# Reading a Nanobody Interface on a Phage Protein

The target is a phage protein, and the 124-residue chain shown here may be just one domain of it. The binder is a nanobody of 116 residues, a single antibody domain that reaches its partner mainly through three loops, CDR1 to CDR3. Both chains are numbered sequentially.

Target sequence: MSRNIENTRIDKAEYKRIMTNRINEVLESEKGTDFNALIFKGYIEKNGANNLVLSLNQEGHRVITPYGTRKWLTTDIREWVLREENQKNINKDLADIVITMINYTGKASFEQRLFRSMKKVFKL

Starting binder sequence: QVQLVESGGGLVRTGGSLRLSCAASGSASGSYDMKWYRQAPGLQREWIATIYRNGSVDYASSVEGRFTGSRENEETVYLYLNNLEPEDTAVYYCEVISLQEKMIYWGQGTQVTVSS

In silico complex, binder last:
């Protein structure tokens, strides 16, 4: 009995699983444990700047100013990520994805911004 | 549009070995996770292994330790079949997942027959 296997479209759940696996590979490829890696990886791992800021502040990280120290704000995350020297000291794909996400100005969930940014960076 | 060609099947005695290959052509390279399946007559198609884009491999428990998958490059993977038994007799299929096209592509299959 002959059966022809037809090509099919992947469903949304499988697409999401594969895209999630791919970003996890990027995160794992960044071996750095320094503060720069904490920021770039944390942006993805904590699902965005708000959660990352909460985590940084809870762990006692502070911004140093001429008048003392203060807590991290989401604008500090943006400024850190967009500084060229920080981009050069991190996995290129990770940096490009986070930069693309930070520069997105539309209304979208974290997952939507992540997958859109991955499609752009990986040319999917 | 991705095209898949499996090869390397044949007749082998119990305890023997074969190397199957799957070559993909078409669409953008580097987008492919590649899977091996098999289907024996009268049975449902069985997943055997997934060879990921990065070269790591997951195996079905039924073949783990006997079969080895590897990625040669972005377009070609192998499946080494070792310590073959008559129950391994099946048509072996390669499946490729293209994220760019959001499609699953199948090859025509290659027959493996294990005799006593």
């Amino acid at each position: 009995m002959s059966r022809n296997i037809e090509n099919t479209r992947i469903d949304k759940a499988e697409y999401k699983r594969i895209m999630t696996n791919r970003i996890n590979e990027v995160l794992e490829s960044e071996k750095g444990t320094d503060f720069n890696a904490l920021i770039f990886k944390g942006y993805i791992e904590k699902n965005g700047a708000n959660n990352l800021v909460l985590s940084l502040n809870q762990e006692g990280h502070r911004v140093i100013t001429p008048y003392g120290t203060r807590k991290w704000l989401t604008t500090d995350i943006r400024e850190w990520v967009l500084r060229e020297e920080n981009q050069k000291n991190i996995n290129k794909d990770l940096a490009d994805i986070v930069i693309t996400m930070i520069n997105y100005t539309g209304k979208a969930s974290f997952e939507q911004r992540l997958f859109r940014s991955m499609k752009k960076v990986f040319k999917l | 549009q991705v095209q898949l060609v499996e090869s390397g099947g044949g007749l082998v005695r119990t305890g023997g070995s074969l190397r199957l290959s799957c070559a993909a052509s078409g669409s953008a390279s580097g987008s492919y996770d590649m899977k091996w399946y098999r289907q024996a007559p009268g049975l449902q198609r069985e997943w055997i292994a997934t060879i990921y884009r990065n070269g790591s491999v997951d195996y079905a428990s039924s073949v783990e330790g006997r079969f080895t998958g590897s990625r040669e490059n972005e377009e070609t993977v192998y499946l080494y079949l070792n310590n073959l038994e008559p129950e391994d007799t099946a048509v072996y299929y390669c499946e490729v997942i293209s994220l760019q096209e959001k499609m699953i592509y199948w090859g025509q299959g290659t027959q493996v027959t294990v005799s006593s």

Everything here is computed, not measured: the structures are models, and each change in binding is a structure prediction model's judgment of how well that variant's interface holds together.

## The site and the starting interface

The site combines an N-terminal loop of the target (Ser2 to Ile10), helical residues between Glu14 and Ser29, and the C-terminal end around Phe122 to Leu124. It mixes greasy residues with charged ones of both signs.

In the starting model, CDR3 does most of the work. Binder Ile97 and Leu99 sit against target Ile10, Tyr15, Ile18 and Leu124. Binder Lys102 and Ile104 pair backbone to backbone with target Ile10 and Thr8. Binder Met103 covers target Asn7, Thr8 and Arg9. In CDR2, binder Arg53 lies near target Arg22, a meeting of like charges.

## CDR3 and its neighboring loops

Step 1 combines D33N, K102R, I104F and Y105A. Next to the working design, here the starting binder, this variant is predicted to bind far worse, so it is set aside. Before the change, binder Lys102, Ile104 and Tyr105 all touch the target, while Asp33 has no steady contact. The variant yields no reliable model of the complex, so its contacts can't explain the drop, and no single substitution can be blamed.

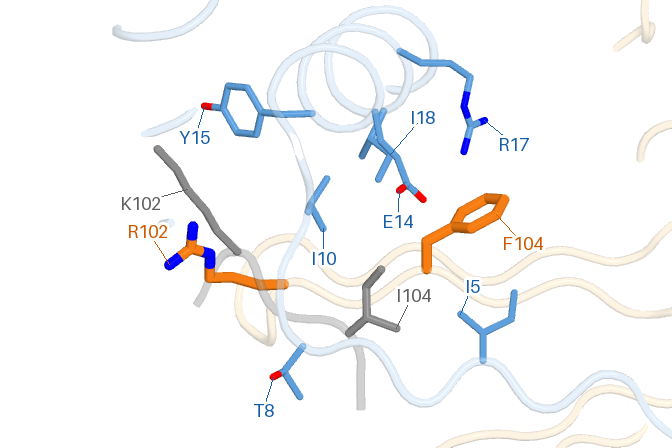
Binder substitutions K102R and I104F near target Thr8, Ile10 and Glu14, with the old side chain in gray, the new one in orange and the target's residues in blue. Here and below, any dashes link polar atoms that lie close in one sampled model; a bond that most other predictions lack is treated as absent in the text.

Step 2 combines S31N, R53Y, L99I and E101D. According to the prediction, they make the binder better at holding the target, and all four are carried forward. Tyr53 now rests on target Arg22 and Phe122, Asn31 hydrogen-bonds to both of those residues, and Ile99 adds target Met19 to its contacts. Binder Asp33 also gains a salt bridge with target Arg22. Asp101 has no steady contact. Removing the like charge of Arg53 beside Arg22 probably helps, though the four effects can't be separated.

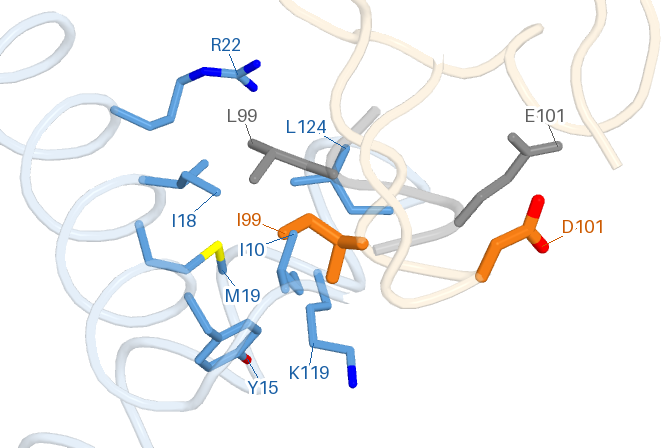
Binder substitutions L99I and E101D near target Tyr15, Ile18, Met19 and Leu124.

## Position 53 in CDR2

Step 3 is Y53F. The verdict is reduced predicted binding, and Tyr53 stays. This substitution removes only a hydroxyl group. Phe53 still touches target Arg22 but loses Phe122, and the backbone hydrogen bond from binder Asn31 to Arg22 disappears. A likely reading is that this partly polar spot suits tyrosine better than a purely greasy ring.

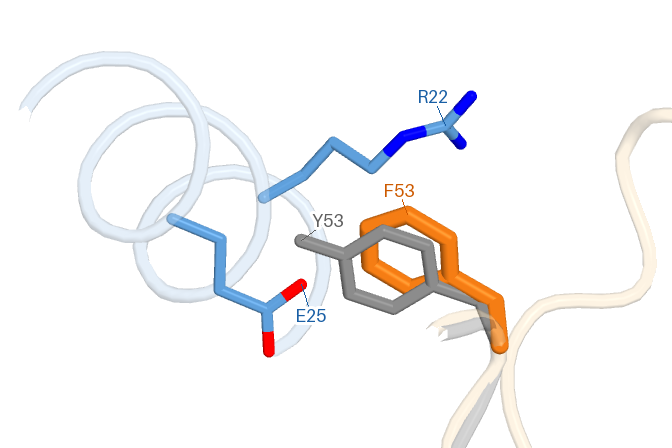
Binder substitution Y53F near target Arg22 and Glu25, with the old binder laid onto the new pose.

## The tip of CDR3

Step 4 is I104F. Next to the working design, this variant is predicted to bind worse, and Ile104 is retained. Phe104 keeps the backbone pairing with target Thr8 and the contact with Ile10, and it also reaches Glu14. Elsewhere, binder Tyr93 loses a hydrogen bond to the backbone of target Arg3. One plausible reason is that a greasy ring offers little to the charged Glu14.

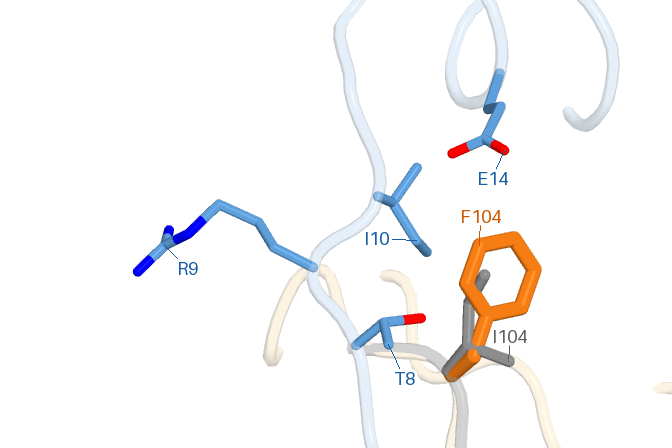
Binder substitution I104F near target Thr8, Ile10 and Glu14.

Step 5 pairs K102G with I104R. According to the prediction, the binder becomes better at holding the target, and both substitutions join the working design. Gly102 keeps the backbone pairing with target Ile10. Arg104 keeps the pairing with Thr8 and the contact with Ile10, then adds a hydrogen bond to Thr8 and a salt bridge with Glu14. Opposite charges meeting at Glu14 may account for the gain, but the two changes aren't tested apart here.

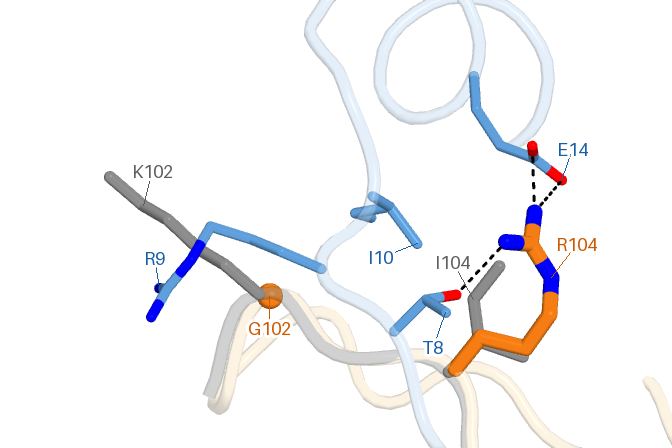
Binder substitutions K102G and I104R near target Thr8, Ile10 and Glu14.

Step 6 is R104F. The verdict is strongly reduced predicted binding, so Arg104 remains. No dependable model of this complex emerges, which leaves the new contacts unknown. What phenylalanine certainly lacks is the positive charge that arginine offers target Glu14, and that is the likeliest cause.

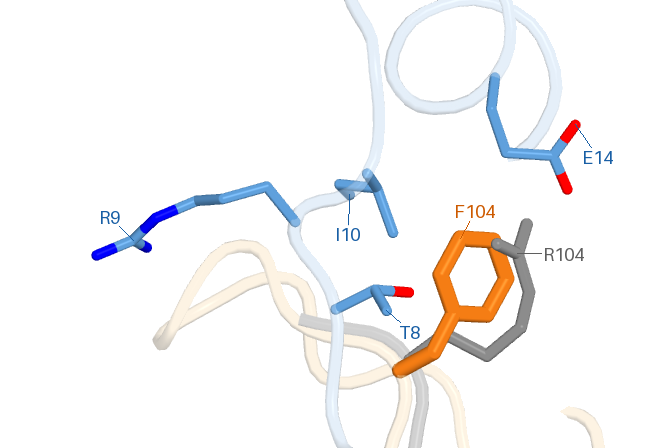
Binder substitution R104F near target Thr8, Ile10 and Glu14.

Step 7 is M103L. Next to the working design, this variant is predicted to bind worse, and Met103 stays. Methionine touches target Asn7, Thr8 and Arg9, whereas Leu103 keeps only Arg9. Binder Asn31 gains a side-chain hydrogen bond to the backbone of Phe122, evidently too little to compensate. Leucine's shorter, branched side chain probably covers less of the loop.

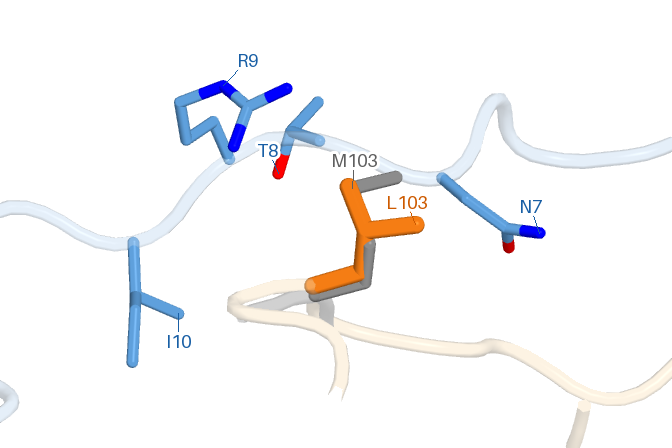
Binder substitution M103L near target Asn7, Thr8 and Arg9.

Step 8 is R104L. According to the prediction, it makes the binder far worse at holding the target, and the working design is unchanged. Again the model can't place the complex with confidence. Like phenylalanine, leucine is greasy and uncharged, so it can't replace the salt bridge to target Glu14.

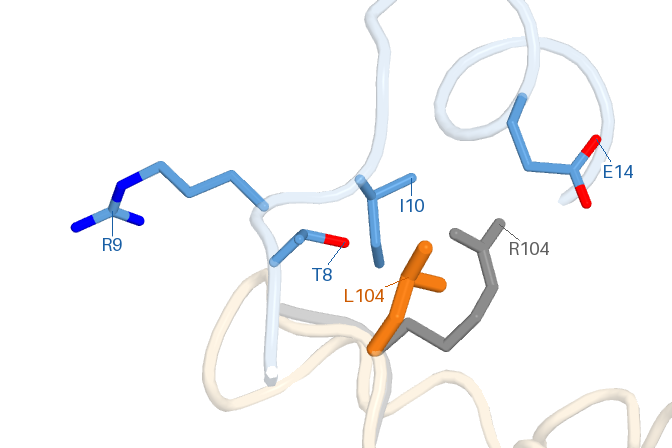
Binder substitution R104L near target Thr8, Ile10 and Glu14.

Step 9 joins I99S to R104V. The verdict is strongly reduced predicted binding, and neither is kept. Ile99 had been sitting among target Tyr15, Ile18, Met19 and Leu124, a greasy setting where a small polar serine should fit poorly. Valine also removes the charge at 104. With no trustworthy pose, the two losses can't be weighed separately.

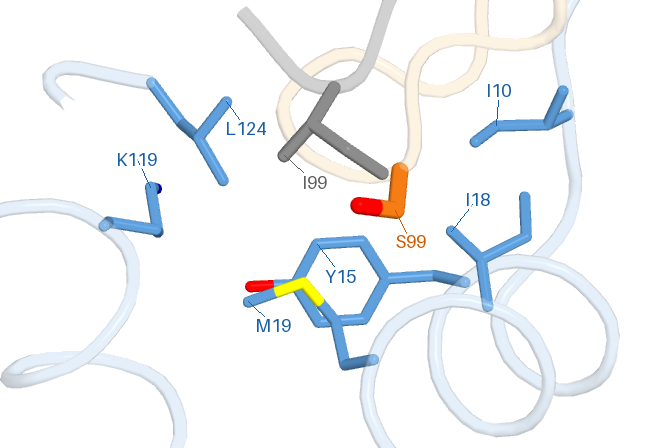
Binder substitution I99S near target Tyr15, Ile18, Met19 and Leu124, with the variant laid onto the earlier design's pose.

Step 10 joins D33Y to R104N. Next to the working design, this variant is predicted to bind worse, and it is dropped. Asn104 still hydrogen-bonds to target Thr8 but gives up Ile10 and Glu14. Tyr33 gains Ile18, and binder Lys35 forms its own salt bridge with Glu14. Meanwhile binder Tyr52 loses Glu25 and Ile99 loses Met19. Asparagine is polar but uncharged, which may explain part of the decline; D33Y could contribute too.

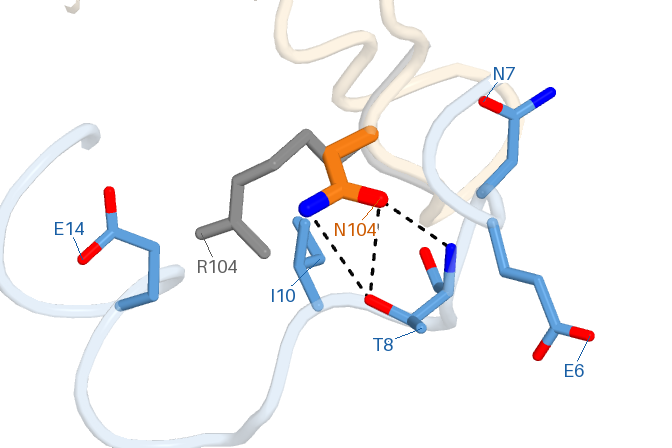
Binder substitution R104N near target Asn7, Thr8, Ile10 and Glu14.

Step 11 joins M103A to R104F. According to the prediction, the binder is far worse at holding the target, so the working design stands. The pose is too uncertain to read. Since R104F alone already brought a large drop, this step says little about alanine at 103.

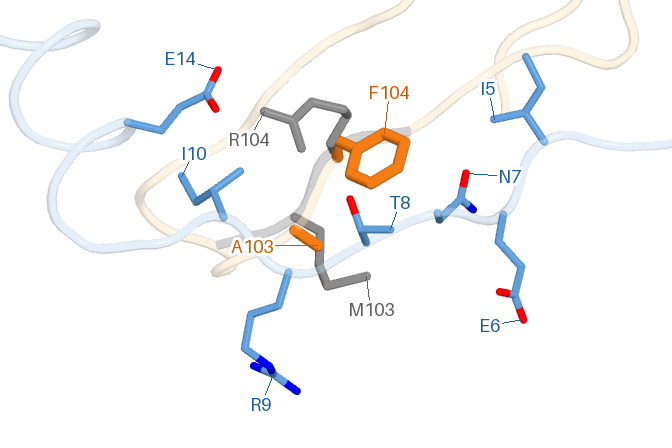
Binder substitutions M103A and R104F near target Asn7, Thr8, Arg9 and Glu14, with the variant laid onto the earlier design's pose.

## CDR1 and the body of CDR3

Step 12 joins G30F to Y105W. The verdict is reduced predicted binding, and both are dropped. Phe30 makes only marginal contact with target Arg22 and Leu124, despite its size. Trp105 still covers target Asn7, as tyrosine did. Binder Tyr52 loses its contact with Glu25, but these modest shifts don't clearly explain the result.

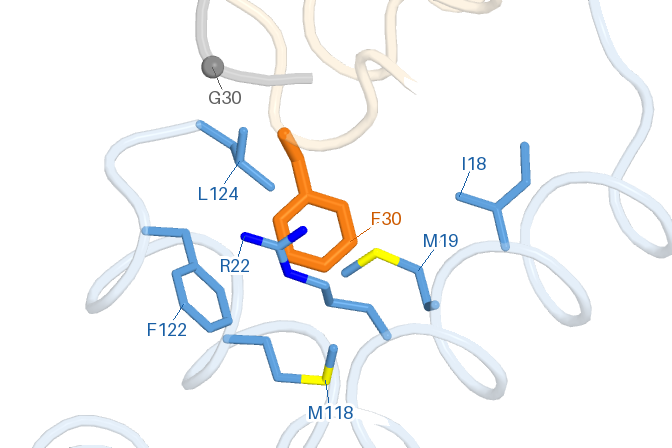
Binder substitution G30F near target Arg22, Phe122 and Leu124, with the old binder laid onto the new pose.

Step 13 combines N54K, I97Y, I99L and G102V. Next to the working design, this variant is predicted to bind far worse, and none of the four is kept. On paper, much looks sound: Tyr97 adds a hydrogen bond to target Glu14, and Val102 keeps its backbone pairing while touching Arg9. Leu99 loses Met19, Lys54 stays marginal near Glu25, and binder Tyr52 loses Glu25. The contacts don't account for so large a drop.

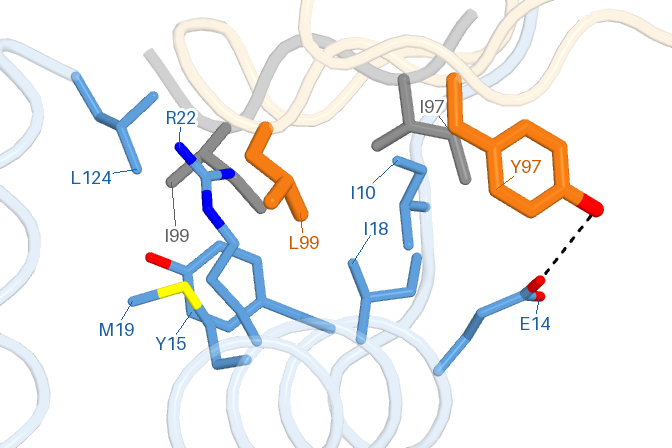
Binder substitutions I97Y and I99L near target Ile10, Glu14, Ile18 and Met19.

## CDR2 and its surroundings

Step 14 is S56K. According to the prediction, it makes the binder better at holding the target, and Lys56 enters the working design. Ser56 had no steady contact, whereas Lys56 forms a salt bridge with target Glu25. Binder Asn31 and Tyr32 also settle against Phe122 and Leu124. The new pairing of opposite charges is the simplest explanation.

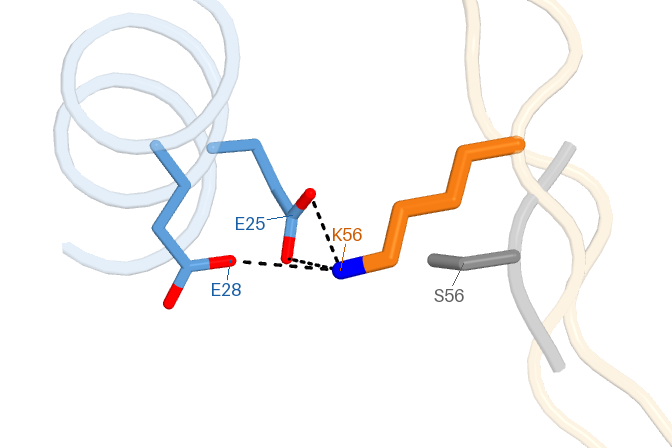
Binder substitution S56K near target Glu25 and Glu28.

Step 15 joins G30R to R104G. The verdict is strongly reduced predicted binding, and the pair is rejected. No reliable pose is available. Glycine has no side chain to reach target Glu14, which probably matters, but Arg30 would also bring positive charge to the neighborhood of target Lys123, so the blame can't be divided.

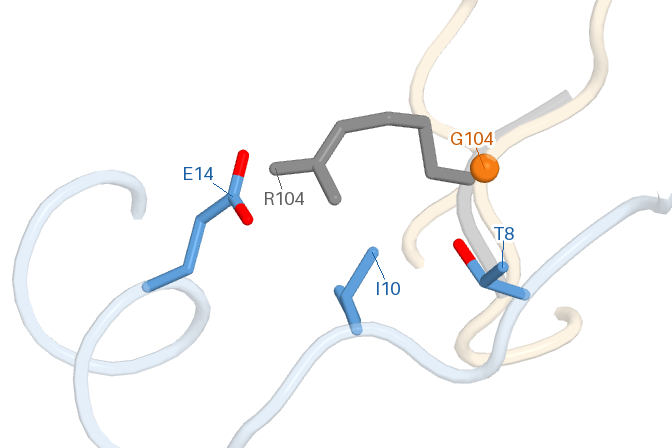
Binder substitution R104G near target Thr8, Ile10 and Glu14.

Step 16 joins Y53F to N54D. Next to the working design, this variant is predicted to bind worse, and it goes no further. Phe53 again loses target Phe122, and Asp54 puts a negative charge near Glu25. Binder Asn31, Tyr32 and Asp33 lose contacts with Phe122, Leu124 and Arg22, though Ile97 gains Glu14. Like charges at Glu25 may add to the cost already seen with Y53F alone.

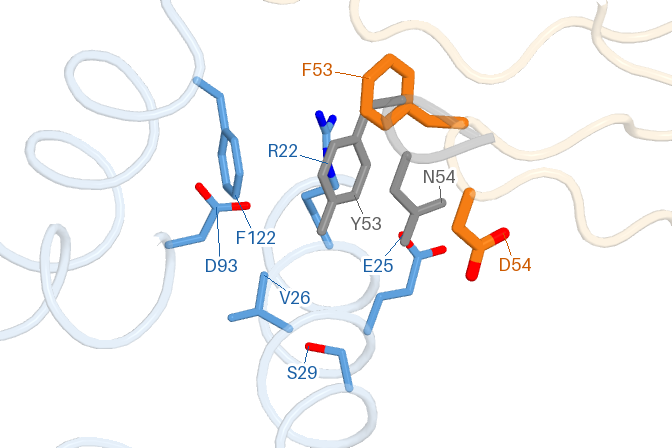
Binder substitutions Y53F and N54D near target Arg22, Glu25 and Phe122.

## Position 103 in CDR3

Step 17 is M103S. According to the prediction, it makes the binder worse at holding the target, and Met103 is retained. Ser103 makes only fleeting contact with target Thr8 and Arg9 and none with Asn7. Binder Tyr53 gains contacts with Glu25, but Asn31 loses Arg22 and Phe122, and Arg45 loses Ile5. Serine is probably too small to fill methionine's place.

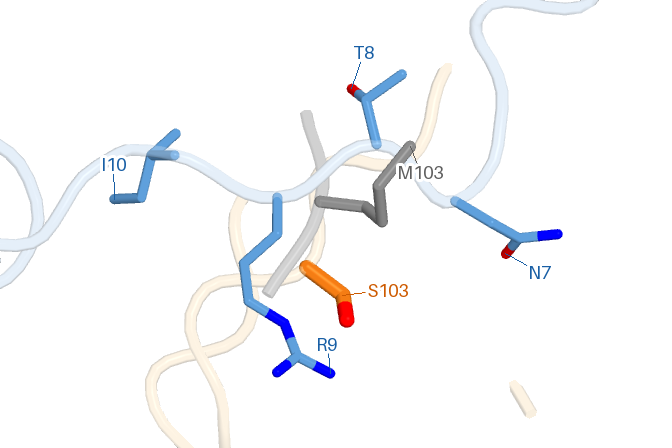
Binder substitution M103S near target Asn7, Thr8 and Arg9.

The best design overall is therefore the one reached with S56K. It is predicted to bind far better than the starting binder, and its modelled interface carries moderate confidence.

Final binder sequence: QVQLVESGGGLVRTGGSLRLSCAASGSASGNYDMKWYRQAPGLQREWIATIYYNGKVDYASSVEGRFTGSRENEETVYLYLNNLEPEDTAVYYCEVISIQDGMRYWGQGTQVTVSS

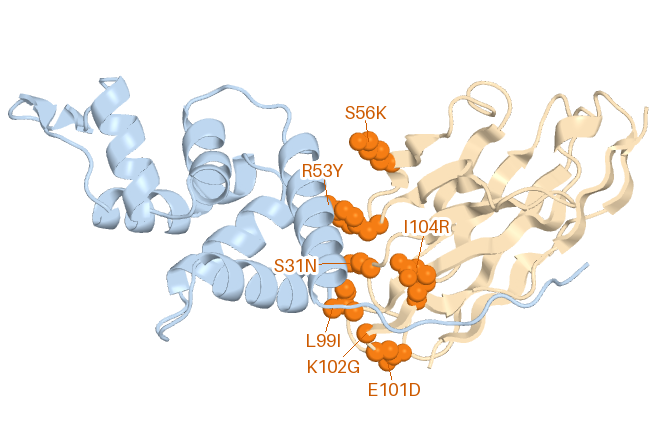
The whole final complex, with the target in pale blue, the binder in pale orange and the side chains that differ from the start as orange spheres.

## What this target wants from a binder

The predictions favor a binder that matches charge at the helix and keeps good cover over the N-terminal loop. At position 104, they favor arginine, which can meet target Glu14 and Thr8. Phenylalanine and leucine each fare far worse there when tested alone against it, and valine, asparagine and glycine appear only in losing combinations.

At 56, lysine suits target Glu25. At 103, a long, flexible methionine is favored over leucine or serine, while alanine remains unresolved. At 53, tyrosine is favored over phenylalanine beside Arg22 and Phe122.

Position 99 seems to want a greasy side chain facing Tyr15, Ile18, Met19 and Leu124. Isoleucine is the working choice, but serine and leucine were tried only alongside other changes. Asn31 and Gly102 also belong to the best design, with their individual shares unknown.

What to avoid, on these predictions, is losing the positive charge opposite Glu14 or trimming the side chain at 103. Adding negative charge near Glu25, or bulk at position 30, also looks unpromising, though both were tested only in combination.